An aspartate on a β-strand marks the site on this target, a DUF695 domain-containing protein from Xanthomonadaceae. A 91-residue minibinder lays one of its own strands alongside and rests a helix on the neighbouring surface.

Target sequence: MDTDRQDWTLYDTDDAEDGPRVWQIREAFPDGLKPAAFPVAVIVEWQYADEGLPDPDTLAALHAFEADLAPLDAPEGDALLTHVIRGGGISELCWYVRDQEAFMQGFNQVLAGKPRYPLAIEFLEDPEWDYRRSIVENFAH

Starting minibinder: MEINFEGMRIRIVKINEKYVFAIVEVPGEPPYYFEVRVERSGNIRKYDARRVSREEFEELVRRVPEGNVVLSALIKRSIGLRLRQAVRGAR

The two are predicted to dock like this:
């Protein structure tokens, strides 16, 4: 039965051009979820190095950052974390959100009083979740 | 190998090219046993965890040789996070 099914799938890849990457991809979403209700991809990138996977100190910092952001991914809330990808010196987190401005207010609130992290944030109008699909299709059989 | 995670202790018992065998210990509960299958296709490795009984776990660990495989800290922690989620979903 599906009680043993992973809500998230873990991959790693290592090819000559891109080098090692670790991919955490969300597979399970709340029942009845419509992608169009979460039409904006919020892509948060943290450049930790010029290339490669994070070293242990960097990894600890990235995990602390993820823990601080965990409340943003609440069941039946306004945002859904859909992937975490690390490699090439970059950590990428992606949420699909109901409303960009409201999400960013909560995001900034959670990080208030924290160190200023070296983040680049991009927004993509994506009501069909084409960006997520492109990532999942890398691993289609 | 051990990963401590908010009161859960995650122990990786055996690793080879195809499997990671792990136990998740939660205070006050019987241990949870996991087979993490590693499926390789070219330069891609996919990690699929399933919960197994203690009896099945012991048989799998007995039959599968220890490999000379080193997992990155990132992969080990990522496995730990997924097992923690699986334990929370089962409770």
């Amino acid at each position: 039965m599906d009680t043993d099914r992973q809500d998230w799938t873990l991959y790693d890849t290592d090819d000559a051009e891109d080098g090692p990457r670790v991919w955490q991809i969300r597979e399970a979403f709340p029942d009845g979820l419509k992608p169009a209700a979460f039409p904006v991809a919020v892509i948060v990138e943290w450049q930790y190095a010029d290339e490669g996977l994070p070293d242990p100190d960097t990894l600890a910092a990235l995990h602390a950052f993820e823990a601080d952001l965990a409340p943003l991914d609440a069941p039946e809330g306004d945002a859904l974390l859909t992937h975490v990808i690390r490699g090439g010196g970059i950590s990428e987190l992606c949420w699909y959100v109901r409303d960009q401005e409201a999400f960013m207010q909560g995001f900034n609130q959670v990080l208030a009083g924290k160190p200023r992290y070296p983040l680049a944030i991009e927004f993509l109008e994506d009501p069909e979740w084409d960006y997520r699909r492109s990532i999942v299709e890398n691993f289609a059989h | 190998m051990e990963i401590n995670f908010e009161g859960m202790r995650i122990r990786i018992v055996k690793i080879n090219e195809k499997y990671v065998f792990a136990i998740v210990e939660v205070p006050g509960e019987p241990p949870y046993y996991f087979e993490v299958r590693v499926e390789r296709s070219g330069n891609i490795r996919k990690y699929d965890a399933r919960r197994v009984s203690r009896e099945e776990f012991e048989e799998l660990v007995r039959r599968v040789p220890e490999g000379n495989v080193v997992l990155s800290a990132l992969i080990k922690r990522s496995i730990g996070l997924r097992l923690r989620q699986a334990v929370r979903g089962a409770r």

Every structure and outcome here is computed, and none comes from a laboratory measurement. The aspartate is the target's Asp12. All swaps are in the binder, and each round is compared with the parent, the best design so far.

What does Tyr47Trp do to the starting design?

Result: Computed binding drops sharply. Tyr47, on the pairing strand, makes backbone hydrogen bonds with target Leu10, lies against Leu10 and Asp12, and hydrogen-bonds to Asp12. Tryptophan is also aromatic and can donate a hydrogen bond, yet the variant has no reliable pose, so contacts cannot explain the loss.

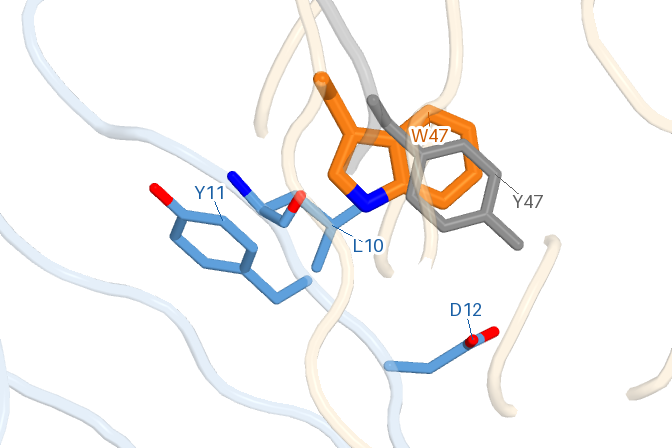
Tyr47Trp overlaid on the parent's pose near Leu10 and Asp12, with the old side chain gray, the new one orange and target residues blue. In every panel, a dashed line is a polar contact in that particular model; the discussion ignores those that don't recur across predictions.

How do Arg45Tyr/Leu74Phe fare together?

Result: Computed binding goes far down, and the binder's placement becomes uncertain. Arg45 pairs its backbone with target Asp12 and forms a salt bridge to it, which tyrosine cannot do. Leu74, on the helix, touches target Val22, Pro54, Leu59 and Arg86. Either swap could be responsible.

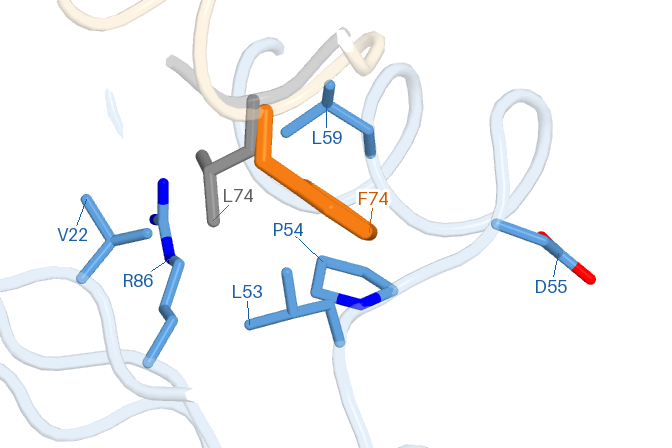
Leu74Phe overlaid on the parent's pose near target Val22, Pro54, Leu59 and Arg86.

What follows from Arg45Glu/Arg51Glu?

Result: There is a large fall in computed binding, with no dependable pose. Glu45 would put a negative charge beside target Asp12, so repulsion is plausible. Arg51, further along the strand, only grazes target Asp4, but its share cannot be separated.

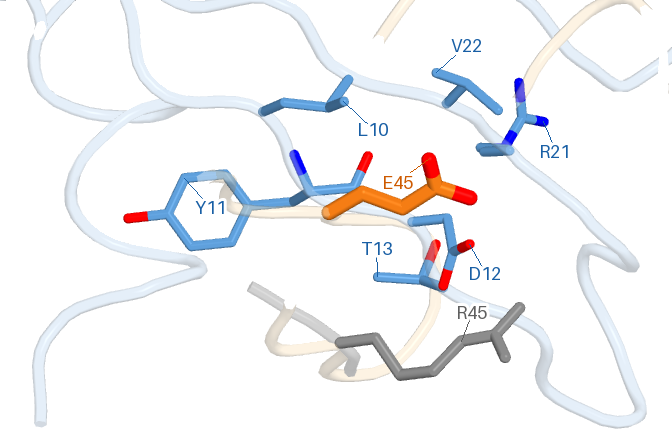
Arg45Glu overlaid on the parent's pose near target Tyr11, Asp12 and Thr13.

What about Arg45Phe alone?

Result: Computed binding goes down steeply, and no convincing complex emerges. Phenylalanine offers packing surface but no charge for target Asp12. This lone swap suggests that the starting design relies on the salt bridge.

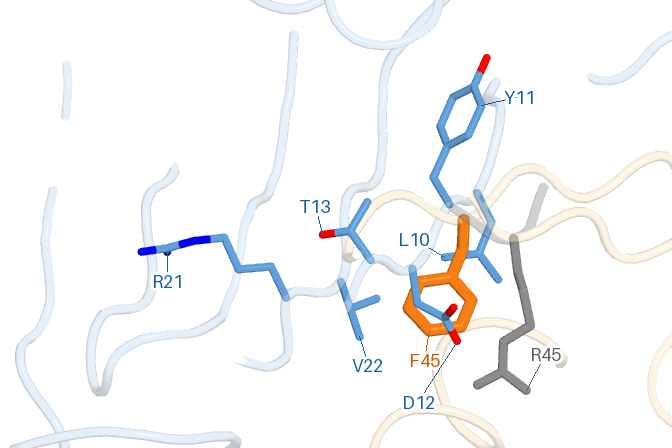
Arg45Phe overlaid on the parent's pose near target Asp12 and Thr13.

Where does Arg45Val/Leu74Tyr lead?

Result: It leads to much lower computed binding and an unresolved pose. Valine suits a strand but gives up the ion pair with target Asp12. That may be enough to explain the drop, leaving the effect of tyrosine on the helix unknown.

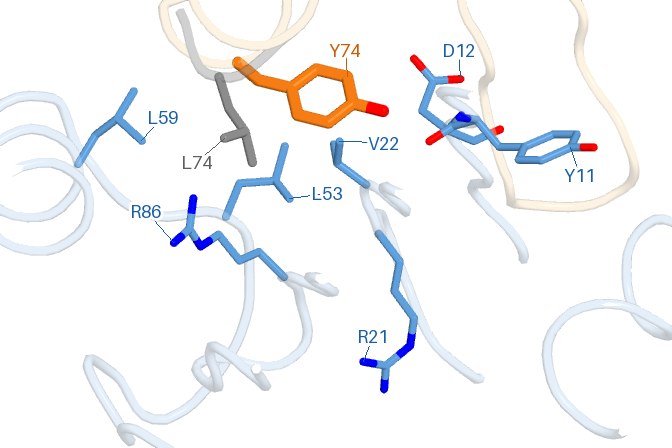
Leu74Tyr overlaid on the parent's pose near target Arg21, Val22 and Leu53.

What happens with Tyr47Leu/Arg82Asp?

Result: Computed binding falls a long way. Leucine has no polar group to offer target Asp12. Arg82, on the helix, rests on target Trp8 and hydrogen-bonds to Gln24, a reach that aspartate probably lacks. Without a trustworthy pose, the blame cannot be divided.

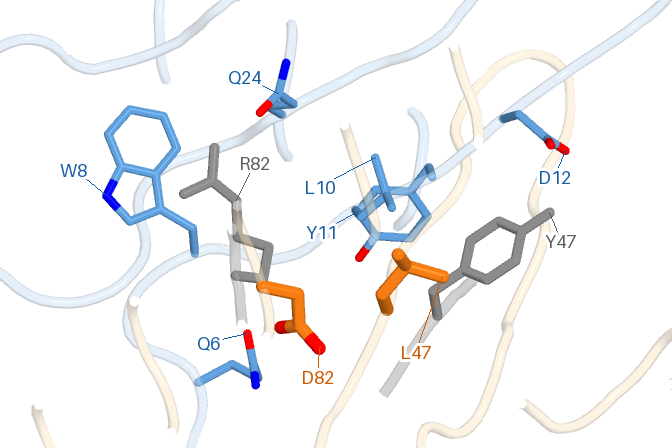
Tyr47Leu/Arg82Asp overlaid on the parent's pose near target Trp8, Leu10, Asp12 and Gln24.

How does the design respond to Tyr47Phe?

Result: Computed binding is far lower, and the docking is doubtful. Only the hydroxyl is removed, which suggests that its hydrogen bond to target Asp12 matters.

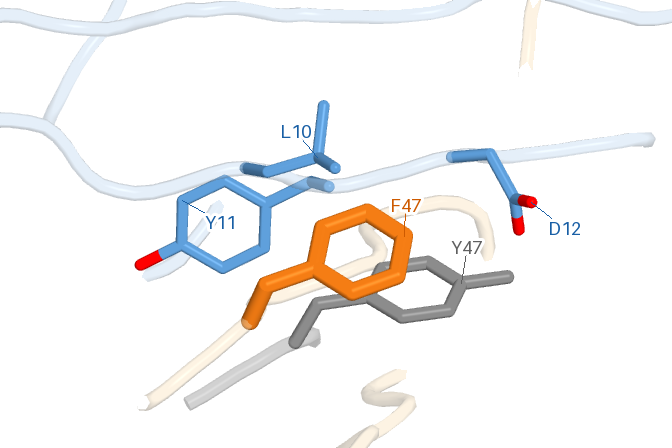
Tyr47Phe overlaid on the parent's pose near target Leu10 and Asp12.

And to Tyr47Asp?

Result: Again computed binding goes down heavily, with no settled pose. Aspartate removes the ring that covers target Leu10 and brings a like charge toward Asp12, both probably unfavorable.

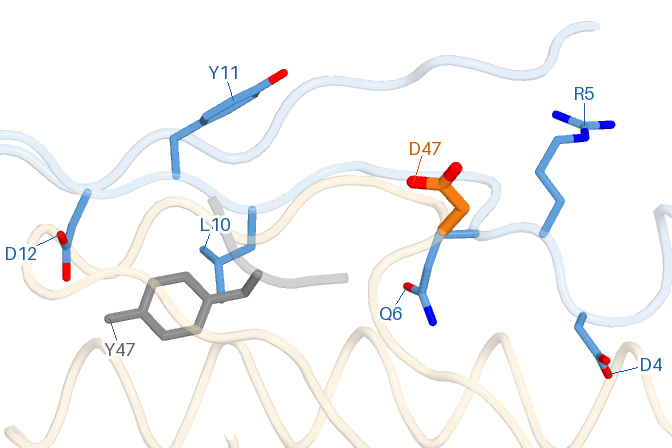
Tyr47Asp overlaid on the parent's pose near target Leu10, Tyr11 and Asp12.

What comes of Lys46Phe/Ala73Val?

Result: The pair sends computed binding far down and leaves the placement unclear. Lys46, on the pairing strand, lies against target Thr9 and Tyr11, while Ala73, on the helix, just brushes Leu59. A rigid ring may fit less well than flexible lysine, but neither swap is isolated.

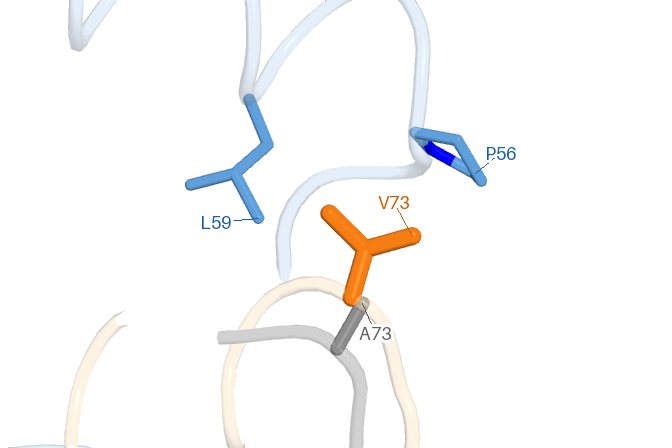
Ala73Val overlaid on the parent's pose near target Pro56 and Leu59.

What is the effect of Lys46Phe/Leu74Val?

Result: Computed binding drops markedly, without a credible pose. Besides the lysine's replacement, the shorter valine may fail to span target Val22, Pro54 and Leu59 as leucine does.

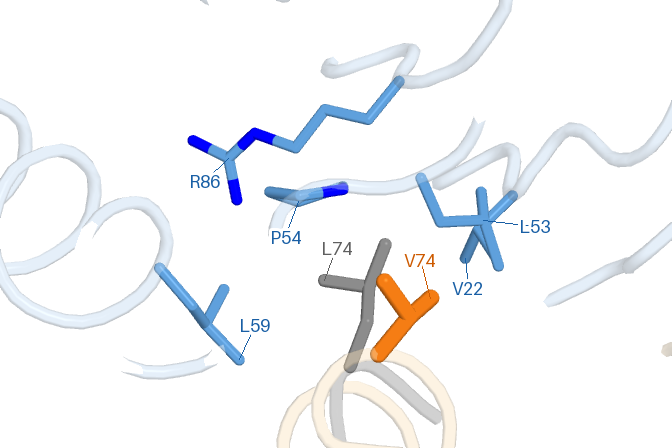
Leu74Val overlaid on the parent's pose near target Val22, Pro54 and Leu59.

What does Phe5Gln/Pro65Glu change?

Result: Computed binding plunges, and the pose is no longer reliable. Neither Phe5, on the first strand, nor Pro65, in a loop, steadily touches the target, so contacts give no explanation. The swaps may disturb the fold, or the starting interface may be marginal enough for almost anything to upset it.

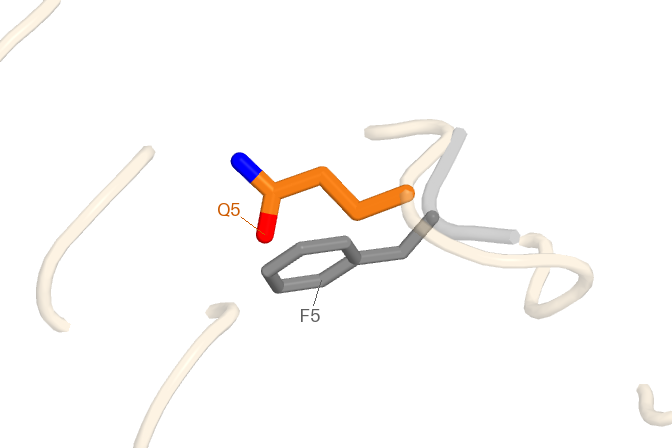
Phe5Gln overlaid on the parent's pose, with no target residue close enough to draw.

How does Lys46Val turn out?

Result: A large loss of computed binding follows, with no firm placement. Lysine's long, flexible chain may suit target Thr9 and Tyr11 better than a short, branched one, though a fragile parent could also explain this.

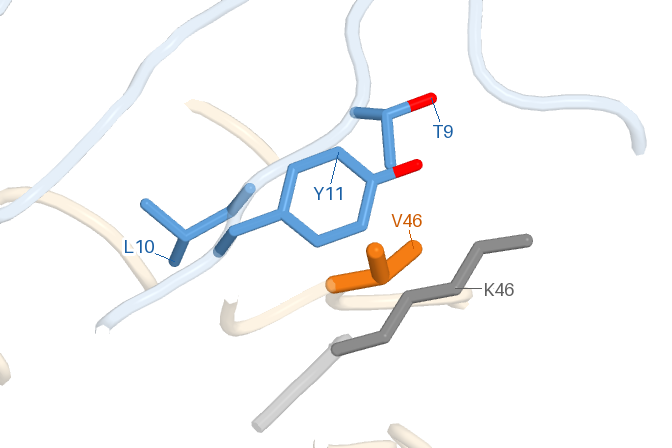
Lys46Val overlaid on the parent's pose near target Thr9 and Tyr11.

What happens with Arg77Leu/Arg82Leu?

Result: Computed binding goes up sharply, and this becomes the parent. On the helix, Leu77 gives up arginine's hydrogen bond to target His63 but still touches it and adds Leu59. Leu82 trades target Trp8 and Gln24 for contact with Gln6. Elsewhere, binder Asp48 gains a hydrogen bond to target Gln6, and binder Gln85 settles against Trp8. This partly nonpolar surface may prefer leucines to charges that are costly to bury, although the credit belongs to the pair.

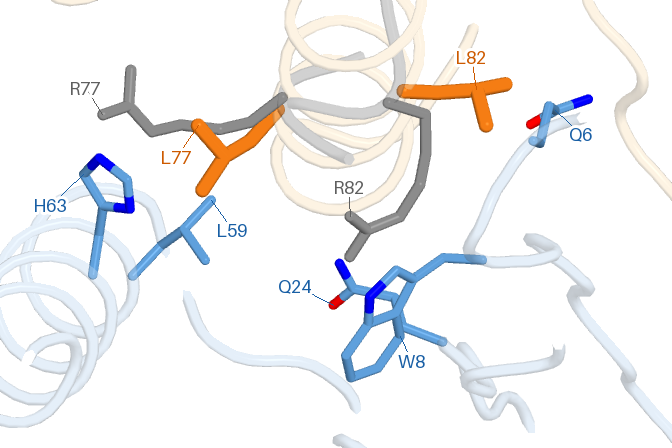
Arg77Leu/Arg82Leu with target Gln6, Trp8, Gln24, Leu59 and His63.

What does Ala73Val/Leu81Ala do to this parent?

Result: Computed binding goes down, so the swaps are dropped. Val73 loses alanine's faint contact with target Leu59. Leu81 lightly touches target Gln24 and His63, whereas alanine reaches only Gln24. Thinner packing along the helix is a possible cause, but such light contacts explain little.

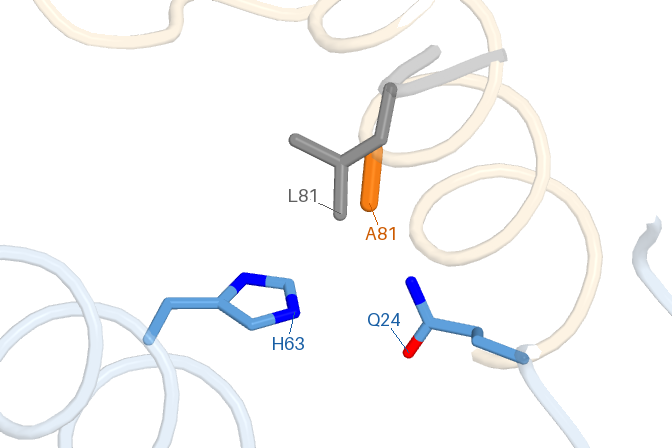
Leu81Ala with target Gln24 and His63.

What about Asn43His?

Result: Computed binding holds about level, and the parent stays. In the loop before the pairing strand, histidine keeps asparagine's backbone pairing and packing with target Asp14. It adds a hydrogen bond to that residue's backbone and touches Asp15, to no evident benefit.

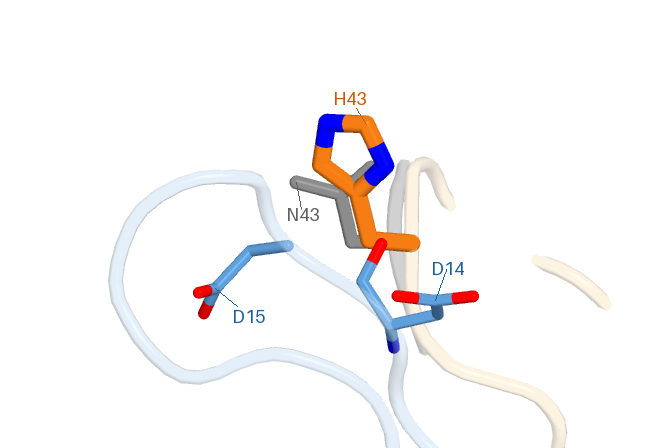
Asn43His with target Asp14 and Asp15.

Where does Leu74Tyr/Ala90Val take the design?

Result: Computed binding rises, and both swaps are carried forward. Tyr74 keeps target Val22 but leaves Pro54, Leu59 and Arg86 for Asp12, Asp14, Pro20 and Leu53, and it hydrogen-bonds to the backbone of Thr13 and Arg21. Position 90 has no steady contact before or after.

The pose shifts, bringing binder Phe5 onto target Leu59 and binder Glu6 into a hydrogen bond with His63. Binder Asp48, Ile75 and Ser78 lose their links to target Gln6, Asp12 and Leu10, respectively. Tyrosine's ring and hydroxyl plausibly drive the gain, though the swap is not isolated. Its earlier appearance was on a different parent and came without Arg45.

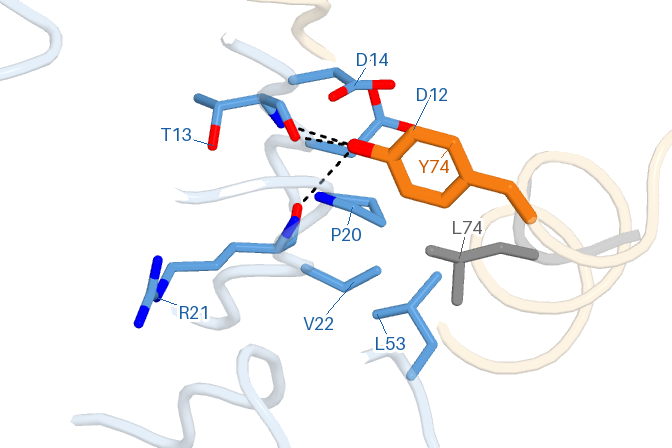
Leu74Tyr, with the old binder overlaid on the new pose, near target Thr13, Pro20, Arg21, Val22 and Leu53.

How does Ala49Leu fare?

Result: Computed binding goes far down, and the swap is discarded. This strand position keeps its backbone hydrogen bond to target Gln6 and adds packing there, but the pose moves. Binder Tyr47 gains a backbone bond to target Gln6 and Tyr74 picks up Pro54 and Leu59, while binder Phe5 and Glu6 lose Leu59 and His63. The extra bulk may push the binder into a poorer fit.

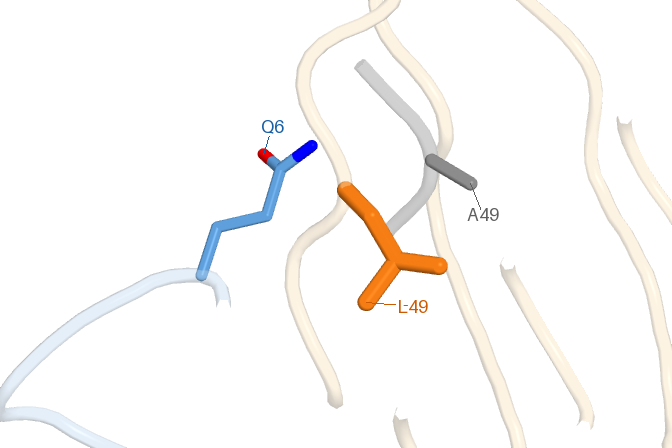
Ala49Leu with target Gln6.

What does Tyr47Trp do on the current parent?

Result: Computed binding goes up by a wide margin, and the swap is kept. Tryptophan preserves the backbone pairing with target Leu10, the packing on Leu10 and Asp12, and a hydrogen bond to Asp12. The new contacts lie elsewhere: binder Arg84 hydrogen-bonds to target His63, and binder Arg91 lies against Trp8 and Gln24. The same swap cost the starting design heavily, so the larger ring seems to need the remodelled interface.

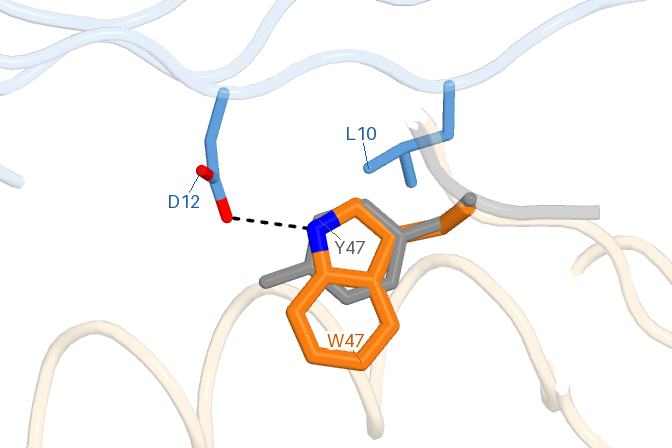
Tyr47Trp with target Leu10 and Asp12.

The best design overall carries Tyr47Trp/Leu74Tyr/Arg77Leu/Arg82Leu/Ala90Val. Its interface is confidently predicted, and its computed binding is far above that of the start.

Final minibinder: MEINFEGMRIRIVKINEKYVFAIVEVPGEPPYYFEVRVERSGNIRKWDARRVSREEFEELVRRVPEGNVVLSAYIKLSIGLLLRQAVRGVR

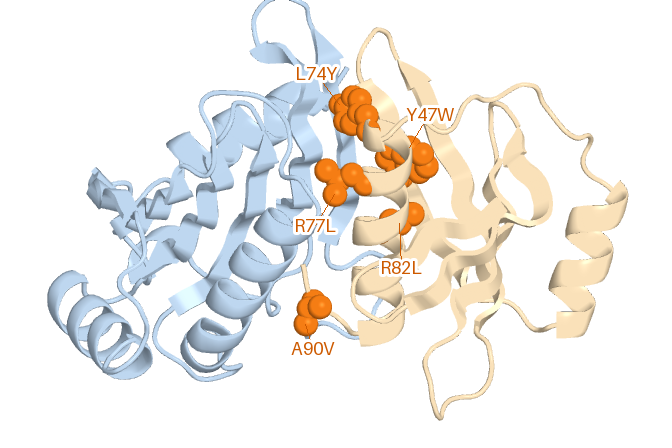
The whole final complex, with the target pale blue, the binder pale orange and side chains that differ from the start as orange spheres.

What does this target want from a binder?

The predictions favor a strand, binder positions 43 to 47, whose backbone pairs with target Leu10, Asp12 and Asp14. On it they favor arginine at 45 for the Asp12 salt bridge, lysine at 46 against Thr9 and Tyr11, and an aromatic hydrogen-bond donor at 47. Tryptophan is preferred there only after the helix changes.

On the helix they favor tyrosine at 74, reaching the target's backbone at Thr13 and Arg21. Leucines at 77, 81 and 82 cover target Val22, Leu53, Leu59 and Leu10, while binder Glu6 and Arg84 supply polar partners for target His63.

They disfavor acids near Asp12, bulk at 49, and the combination of valine at 73 with alanine at 81. The evidence on 45, 46 and replacing the donor at 47 comes only from the seemingly fragile starting design, so those preferences deserve retesting on the final one.